User: The target is a putative signal transducing protein from Mangrovibacterium.

Target sequence: MEKDFVLIYRTTVPFQAEIARDLLTDNGVNCVVLNQQDSAIPSFGEMKVYVHQNDREQALNLLKNLIN

Starting minibinder: ERFISRSQLEMILDFLRKKLRRARENGASSRVIRAIANALRRLRALMRANPSGDDDTYPISEEDIVAIFREVLEALQ

Predicted structure:
């Protein structure tokens, strides 16, 4: 992961990651969504949402209701 | 057993409305459009059947929401 990107949100529920990505991109915040895969277990991985550190505060504010 | 907050429900509703609008604008198949519209209808019906007991939460589980979204995700694939 680029060292200028910071983790702001994690979830094991795919629709939550999709909502987060949609909300961030609709507001001009570029994000990276990574699925942490552990192939040993079917229902699996944790989705992690990263944004550039300069967007951290905006992103956290946009996602506050989702995180809550 | 987890209940969904009003704010989370509003975000979910806004997401589905937006997806429906975009699907129509982009000329998605009638199957896709119907799946999203049906998910909206199901969620609103669930909210009416299970009104907020206080202003913070609805007696609607994450499993109920996941089930609604599964249909949409399958239609998009």

All structures and outcomes here are computed predictions, with no experimental confirmation.

Would swapping the starting design for the Q8L, M11L mutant improve predicted binding?

Reply: Yes, an improvement, and this mutant becomes the incumbent. The starting design has no reliable placement on the target. Now binder Leu8 rests against target Leu66, and binder Leu11 against target Leu23 and Asn65. Leucines on helix 1 plausibly suit this largely nonpolar patch, though the changes come together and neither can take sole credit.

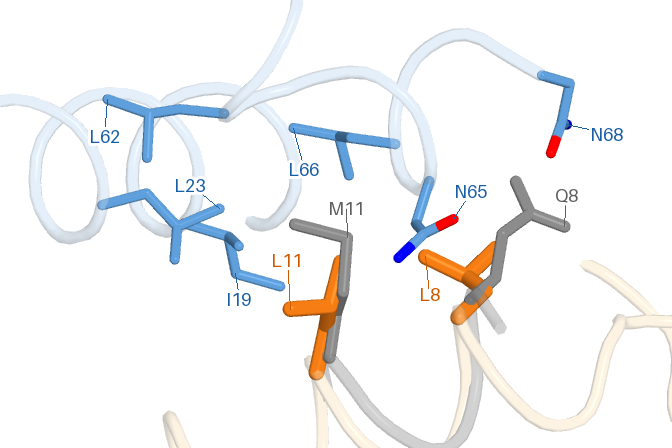
Q8L and M11L, with old side chains in gray, new ones in orange, and target residues including Leu23, Asn65 and Leu66 in blue. The close-ups each come from a single predicted structure, whose polar contacts are dashed; the text follows the consensus of the predictions, so the two can differ.

User: True or false: F69M strengthens predicted binding.

Reply: True, predicted binding improves greatly, making this the incumbent. Position 69, on binder helix 3, lies against target Phe15 both before and after. Elsewhere, binder Arg22 gains a salt bridge to target Asp22, and binder Leu73 reaches target Glu18. Flexible methionine may let the binder settle in a way the rigid ring hinders.

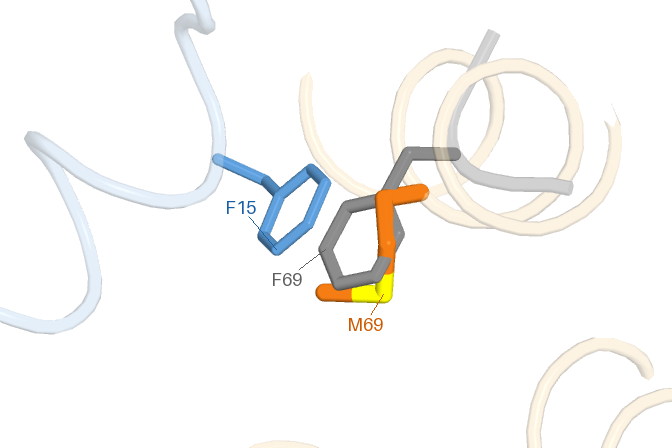
F69M beside target Phe15.

User: Is the L11F, L73F mutant predicted to be the better binder?

Reply: No, predicted far worse. Binder Phe11 keeps leucine's partners and adds target Ile19, while binder Phe73 trades target Pro14 and Phe15 for Ile19, which binder Met69 also reaches. However, binder Ser7 loses target Asn65, binder Phe15 loses target Glu18, and binder Lys18 loses its salt bridge to target Asp22. The added bulk may shift the whole interface.

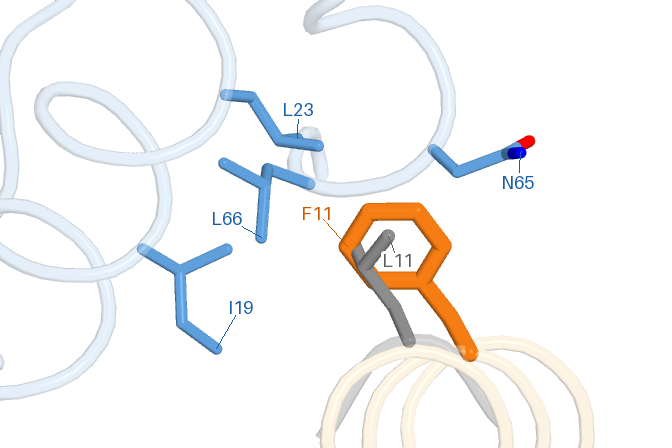
L11F with target Ile19, Leu23, Asn65 and Leu66.

User: Would replacing the incumbent with the L11F, F15V mutant improve modelled binding?

Reply: No, a large setback. In the incumbent, Leu11 meets target Leu23, Asn65 and Leu66, and binder Phe15, a helical turn away, covers target Glu18, Ile19 and Asp22. With one enlarged and the other shrunk, the binder cannot be placed reliably. Either change could be responsible.

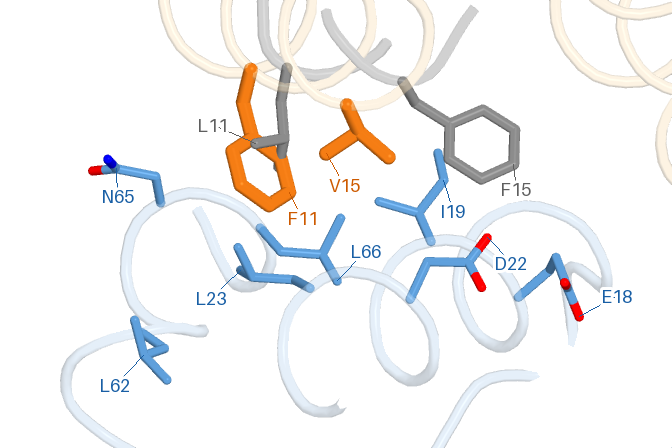
L11F and F15V with target residues including Glu18, Ile19, Leu23 and Leu66.

User: True or false: M69I is expected to strengthen binding.

Reply: False; predicted binding gets much weaker. Binder Met69 leans on target Phe15, whereas the isoleucine mutant has no convincing bound arrangement. Both side chains are nonpolar and similar in size, so shape probably matters: isoleucine branches next to the backbone and, like the original phenylalanine, is less adaptable than methionine.

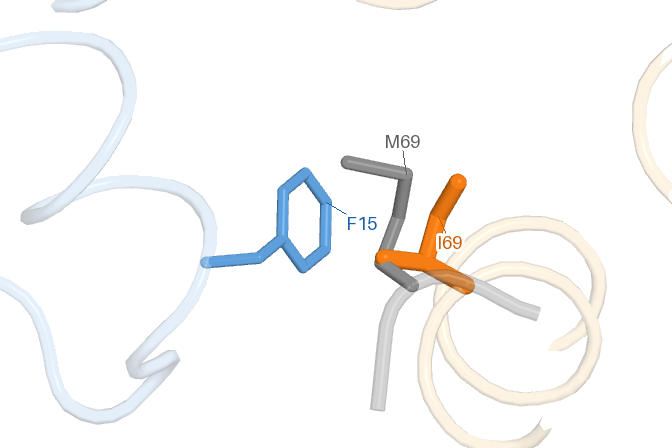
M69I next to target Phe15.

User: Is the L11E, F15L, I65F, L73M mutant predicted to bind better?

Reply: No, predicted much worse, and its placement becomes uncertain. Binder Glu11 brings a charge to a mostly nonpolar patch, and binder Leu15 lacks the ring that covers target Ile19. The other changes alter binder Ile65 and Leu73, which both touch target Phe15. Burying a charge is usually costly, but the effects cannot be separated here.

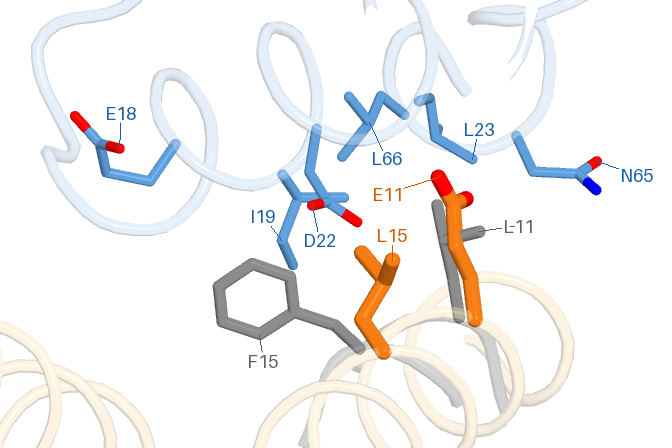
F15L and L11E laid onto the incumbent's pose, with target residues including Ile19, Asp22 and Leu23.

User: Would trading the incumbent for S7A, L11S, K18P, L73S improve the prediction?

Reply: No, a severe setback, with no dependable docking. The serines remove nonpolar bulk at binder positions 11 and 73, and Ala7 replaces a serine touching target Asn65. K18P removes the charge that pairs with target Asp22 and Asp26, and proline in the middle of helix 1 may also distort it.

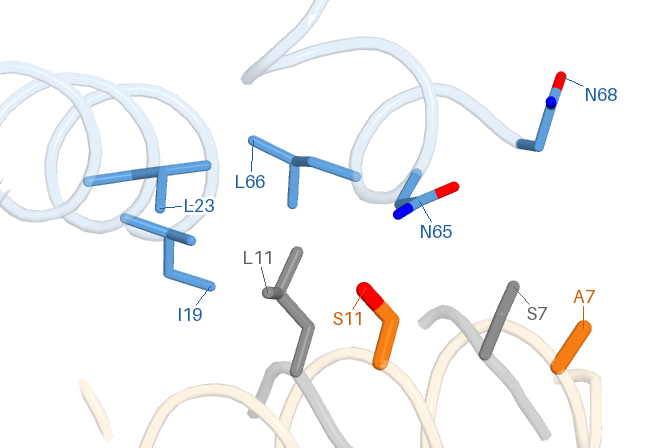
L11S and S7A with target Ile19, Leu23, Asn65, Leu66 and Asn68.

User: True or false: L11S, E62P, I65V and V66Y together strengthen computed binding.

Reply: False; computed binding gets far weaker, and no clear binding mode remains. Serine again replaces the well-packed binder Leu11. On helix 3, Glu62 only grazes target Val13 and Gln16 in the incumbent, but Ile65 and Val66 sit against target Phe15. Both nonpolar patches may therefore be disturbed at once.

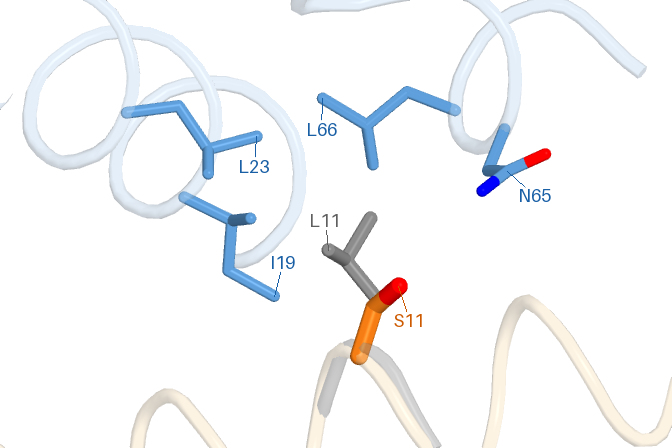
L11S laid onto the incumbent's pose, with target Ile19, Leu23, Asn65 and Leu66.

User: Is the R44S mutant predicted to be the better binder?

Reply: No, predicted comparable, so the incumbent stays. Position 44 is on binder helix 2, where neither arginine nor serine keeps contact with the target. That probably explains why losing the charge matters so little.

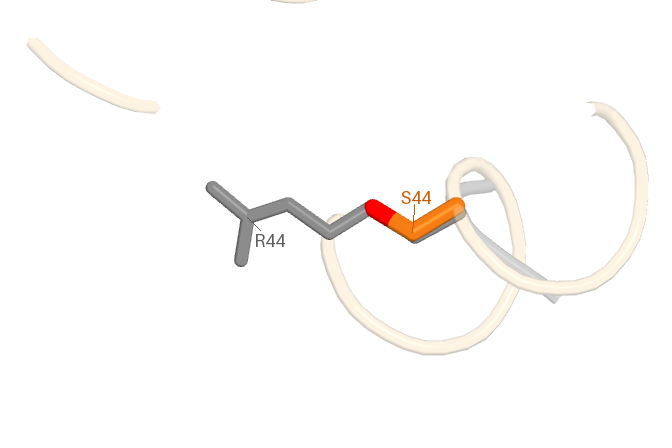
R44S, with no target residue near enough to draw.

User: Would swapping the incumbent for the F15M mutant improve expected binding?

Reply: No, a major setback. Binder Phe15 spreads across target Glu18, Ile19 and Asp22, and with methionine there the complex is no longer predicted with confidence. This lone change suggests that the site needs a broad, flat ring, and that the flexibility favored at binder position 69 is no substitute.

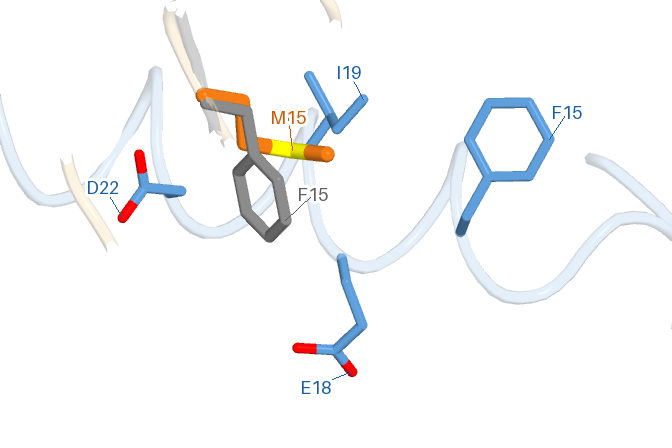
F15M laid onto the incumbent's pose, with target Phe15, Glu18, Ile19 and Asp22.

User: True or false: L11M with F15A strengthens predicted binding.

Reply: False; predicted binding drops sharply, and the binder has no settled position. Position 11 returns to its starting methionine, while alanine leaves only a methyl group where binder Phe15 covers the target helix. Losing the ring could be enough, judging by F15M, though the reversion may contribute.

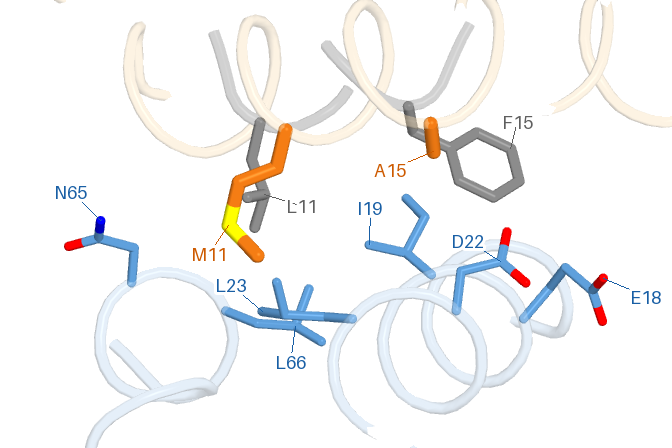
L11M and F15A with target residues including Glu18, Ile19, Asp22 and Leu23.

User: Is the L11V, R22M, V66I, L73M mutant predicted to bind better?

Reply: No, predicted comparable, and it is not kept. Binder Val11 retains only target Asn65, Met22 gives up the salt bridges to target Asp22 and Asp26, and Met73 loses target Pro14. Meanwhile, binder Ile66 adds target Val13, and binder Leu8 regains target Leu66. These gains may offset the losses, and binder Arg22 appears dispensable in this combination.

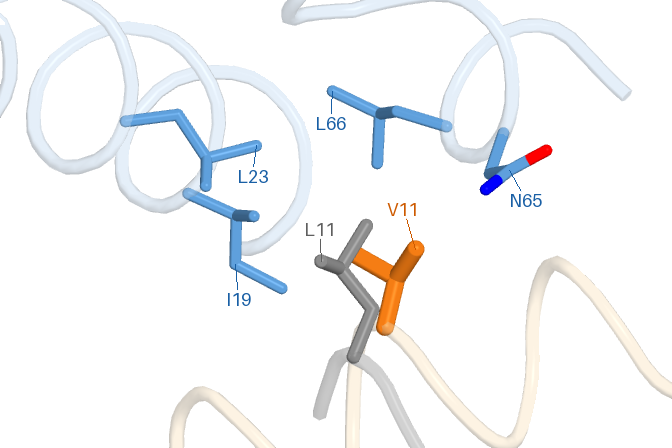
L11V with target Ile19, Leu23, Asn65 and Leu66.

User: Would moving to the S7P, V66T, A67R, E71P mutant improve modelled binding?

Reply: No, it's a lateral move, and the incumbent stands. Binder Pro7 meets target Asn65 as serine does. Binder Thr66 only brushes target Val13 and Phe15, where valine rests against that ring. Binder positions 67 and 71 make no lasting target contact before or after. The contacts don't explain why helix 3 tolerates a proline.

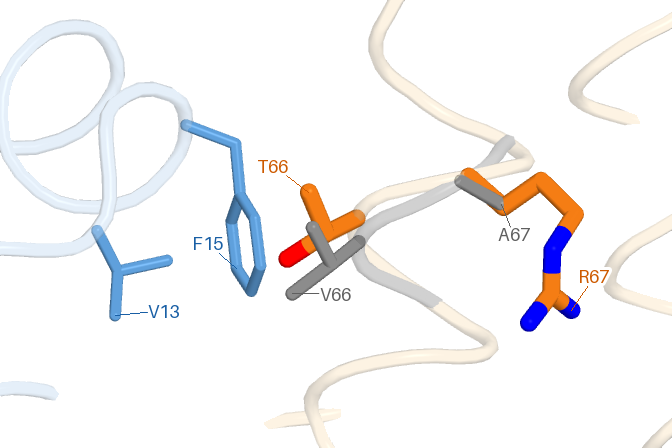
V66T and A67R with target Val13 and Phe15.

User: True or false: S7P alone strengthens predicted binding.

Reply: False; predicted binding is essentially unchanged, so the incumbent keeps Ser7. Either residue touches target Asn65, suggesting that the serine hydroxyl is unnecessary. Position 7 is near the start of binder helix 1, where proline is generally easier to accommodate.

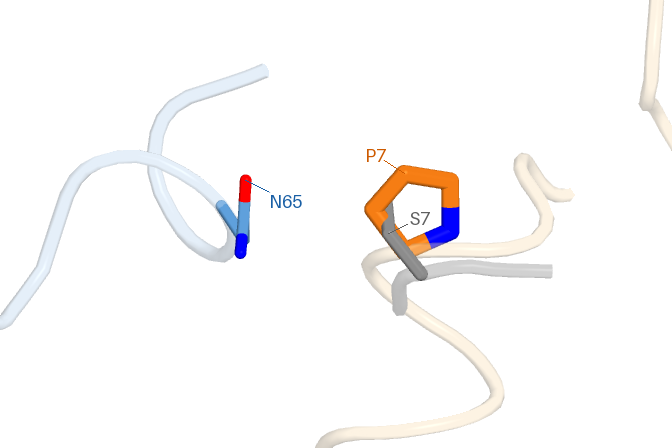
S7P beside target Asn65.

User: Is the L73Y mutant predicted to be the better binder?

Reply: No, predicted far worse. Binder Leu73 nestles against target Pro14, Phe15 and Glu18, while tyrosine holds no consistent target contact. Binder Leu8 picks up target Leu66, without making up the loss. The larger, polar-tipped ring probably fits poorly here, which is consistent with the earlier mutant containing L73F.

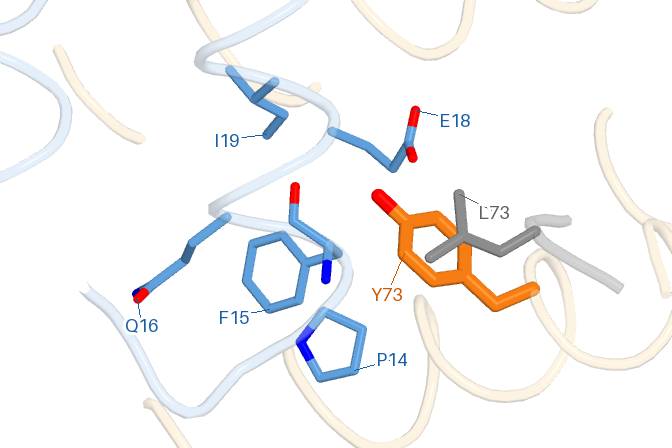
L73Y with target Pro14, Phe15, Gln16, Glu18 and Ile19.

User: Would swapping the incumbent for I12V, R44T, D55G, V66T improve predicted binding?

Reply: Yes, an improvement, and all four changes carry forward. Binder Val12 keeps target Phe15 but loses Ile19, and binder Thr66 touches target Phe15 as valine does. Binder position 44 and loop position 55 stay off the interface. Binder Leu11 also loses target Leu23, and binder Phe15 loses target Glu18. The contacts don't account for the gain, and no single change can be credited.

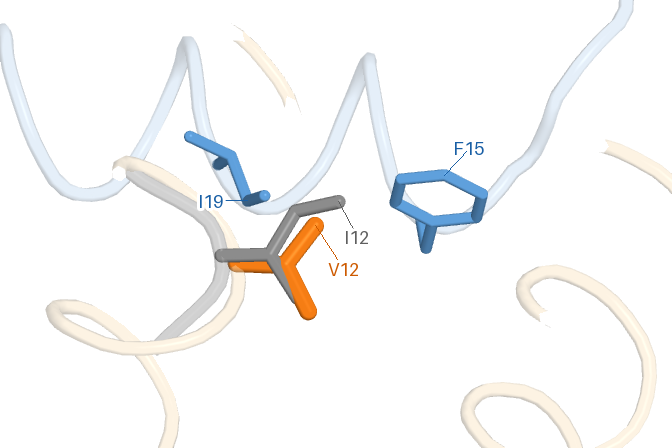
I12V with target Phe15 and Ile19.

User: True or false: R6K, S7P, D64T and R70D together strengthen computed binding.

Reply: True, computed binding improves, and this becomes the incumbent. Binder Pro7 keeps the contact with target Asn65, Asp70 lightly touches target Pro14 where arginine has no regular partner, and binder Phe15 recovers target Glu18. Binder positions 6 and 64 remain out of steady contact. S7P alone is neutral in the earlier incumbent, so the gain may come from the other changes or the combination.

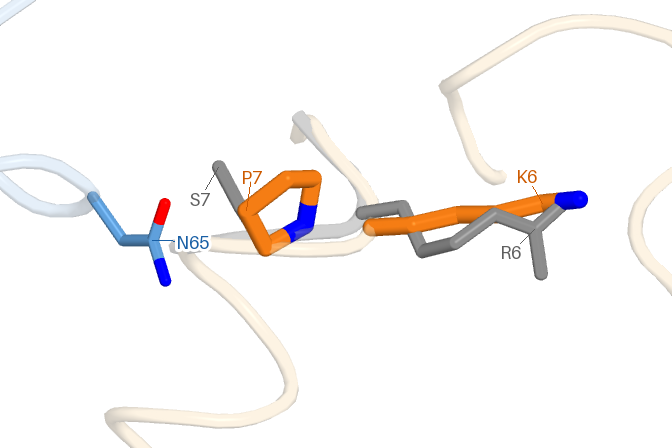
S7P and R6K with target Asn65.

User: Is the L11H, R22Y, I65L, T66S mutant predicted to bind better?

Reply: No, predicted much worse. Binder His11 touches only target Leu23, where leucine meets target Ile19, Asn65 and Leu66. Binder Tyr22 loses the salt bridges to target Asp22 and Asp26. Binder Leu65 and Ser66 both contact target Phe15, and binder Val12 gains target Ile19. Since another mutant tolerates losing Arg22, the more polar histidine is a plausible cause, though it is not isolated.

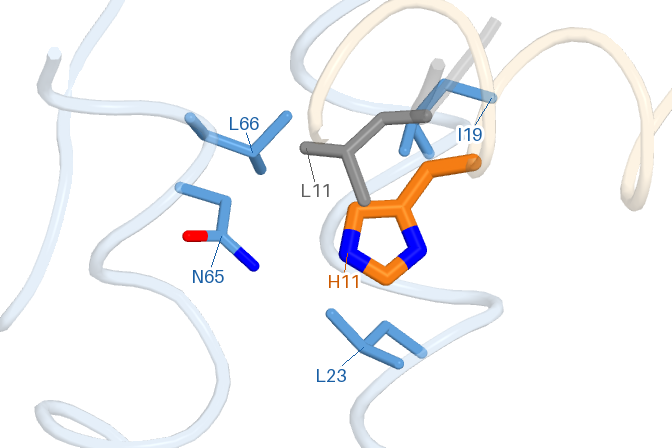
L11H with target Ile19, Leu23, Asn65 and Leu66.

User: Which design comes out best overall?

Reply: The incumbent carrying R6K, S7P, Q8L, M11L, I12V, R44T, D55G, D64T, V66T, F69M and R70D. It is predicted to bind far better than the starting design, with a confidently modelled interface.

Its sequence is: ERFISKPLLELVLDFLRKKLRRARENGASSRVIRAIANALRRLTALMRANPSGDGDTYPISEETITAIMDEVLEALQ

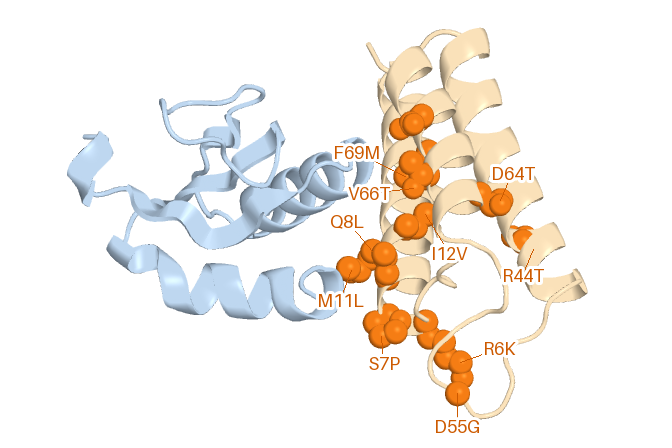
The final complex, with the target in pale blue, the binder in pale orange and side chains that differ from the start as orange spheres.

User: What does this target want from a binder?

Reply: The predictions favor closely fitted nonpolar side chains on binder helices 1 and 3, with positive charge alongside. On helix 1, that means leucine at 11 against target Ile19, Asn65 and Leu66, and phenylalanine at 15 across target Glu18, Ile19 and Asp22. Binder Lys18 and Arg22 pair with target Asp22 and Asp26, although one combination tolerates losing Arg22. Serine or proline at binder position 7 suits target Asn65.

Target Phe15 is surrounded by binder Val12, Ile65, Met69 and Leu73, with Leu73 also reaching target Pro14 and Glu18. Flexible methionine at 69 gives the clearest predicted gain from a single change.

Single changes argue against isoleucine or phenylalanine at binder position 69, methionine at 15 and tyrosine at 73. Combined changes suggest, less firmly, avoiding polar, charged or aromatic residues at 11, smaller side chains at 15 and proline at 18. Throughout, the predictions favor a matching shape over extra nonpolar bulk.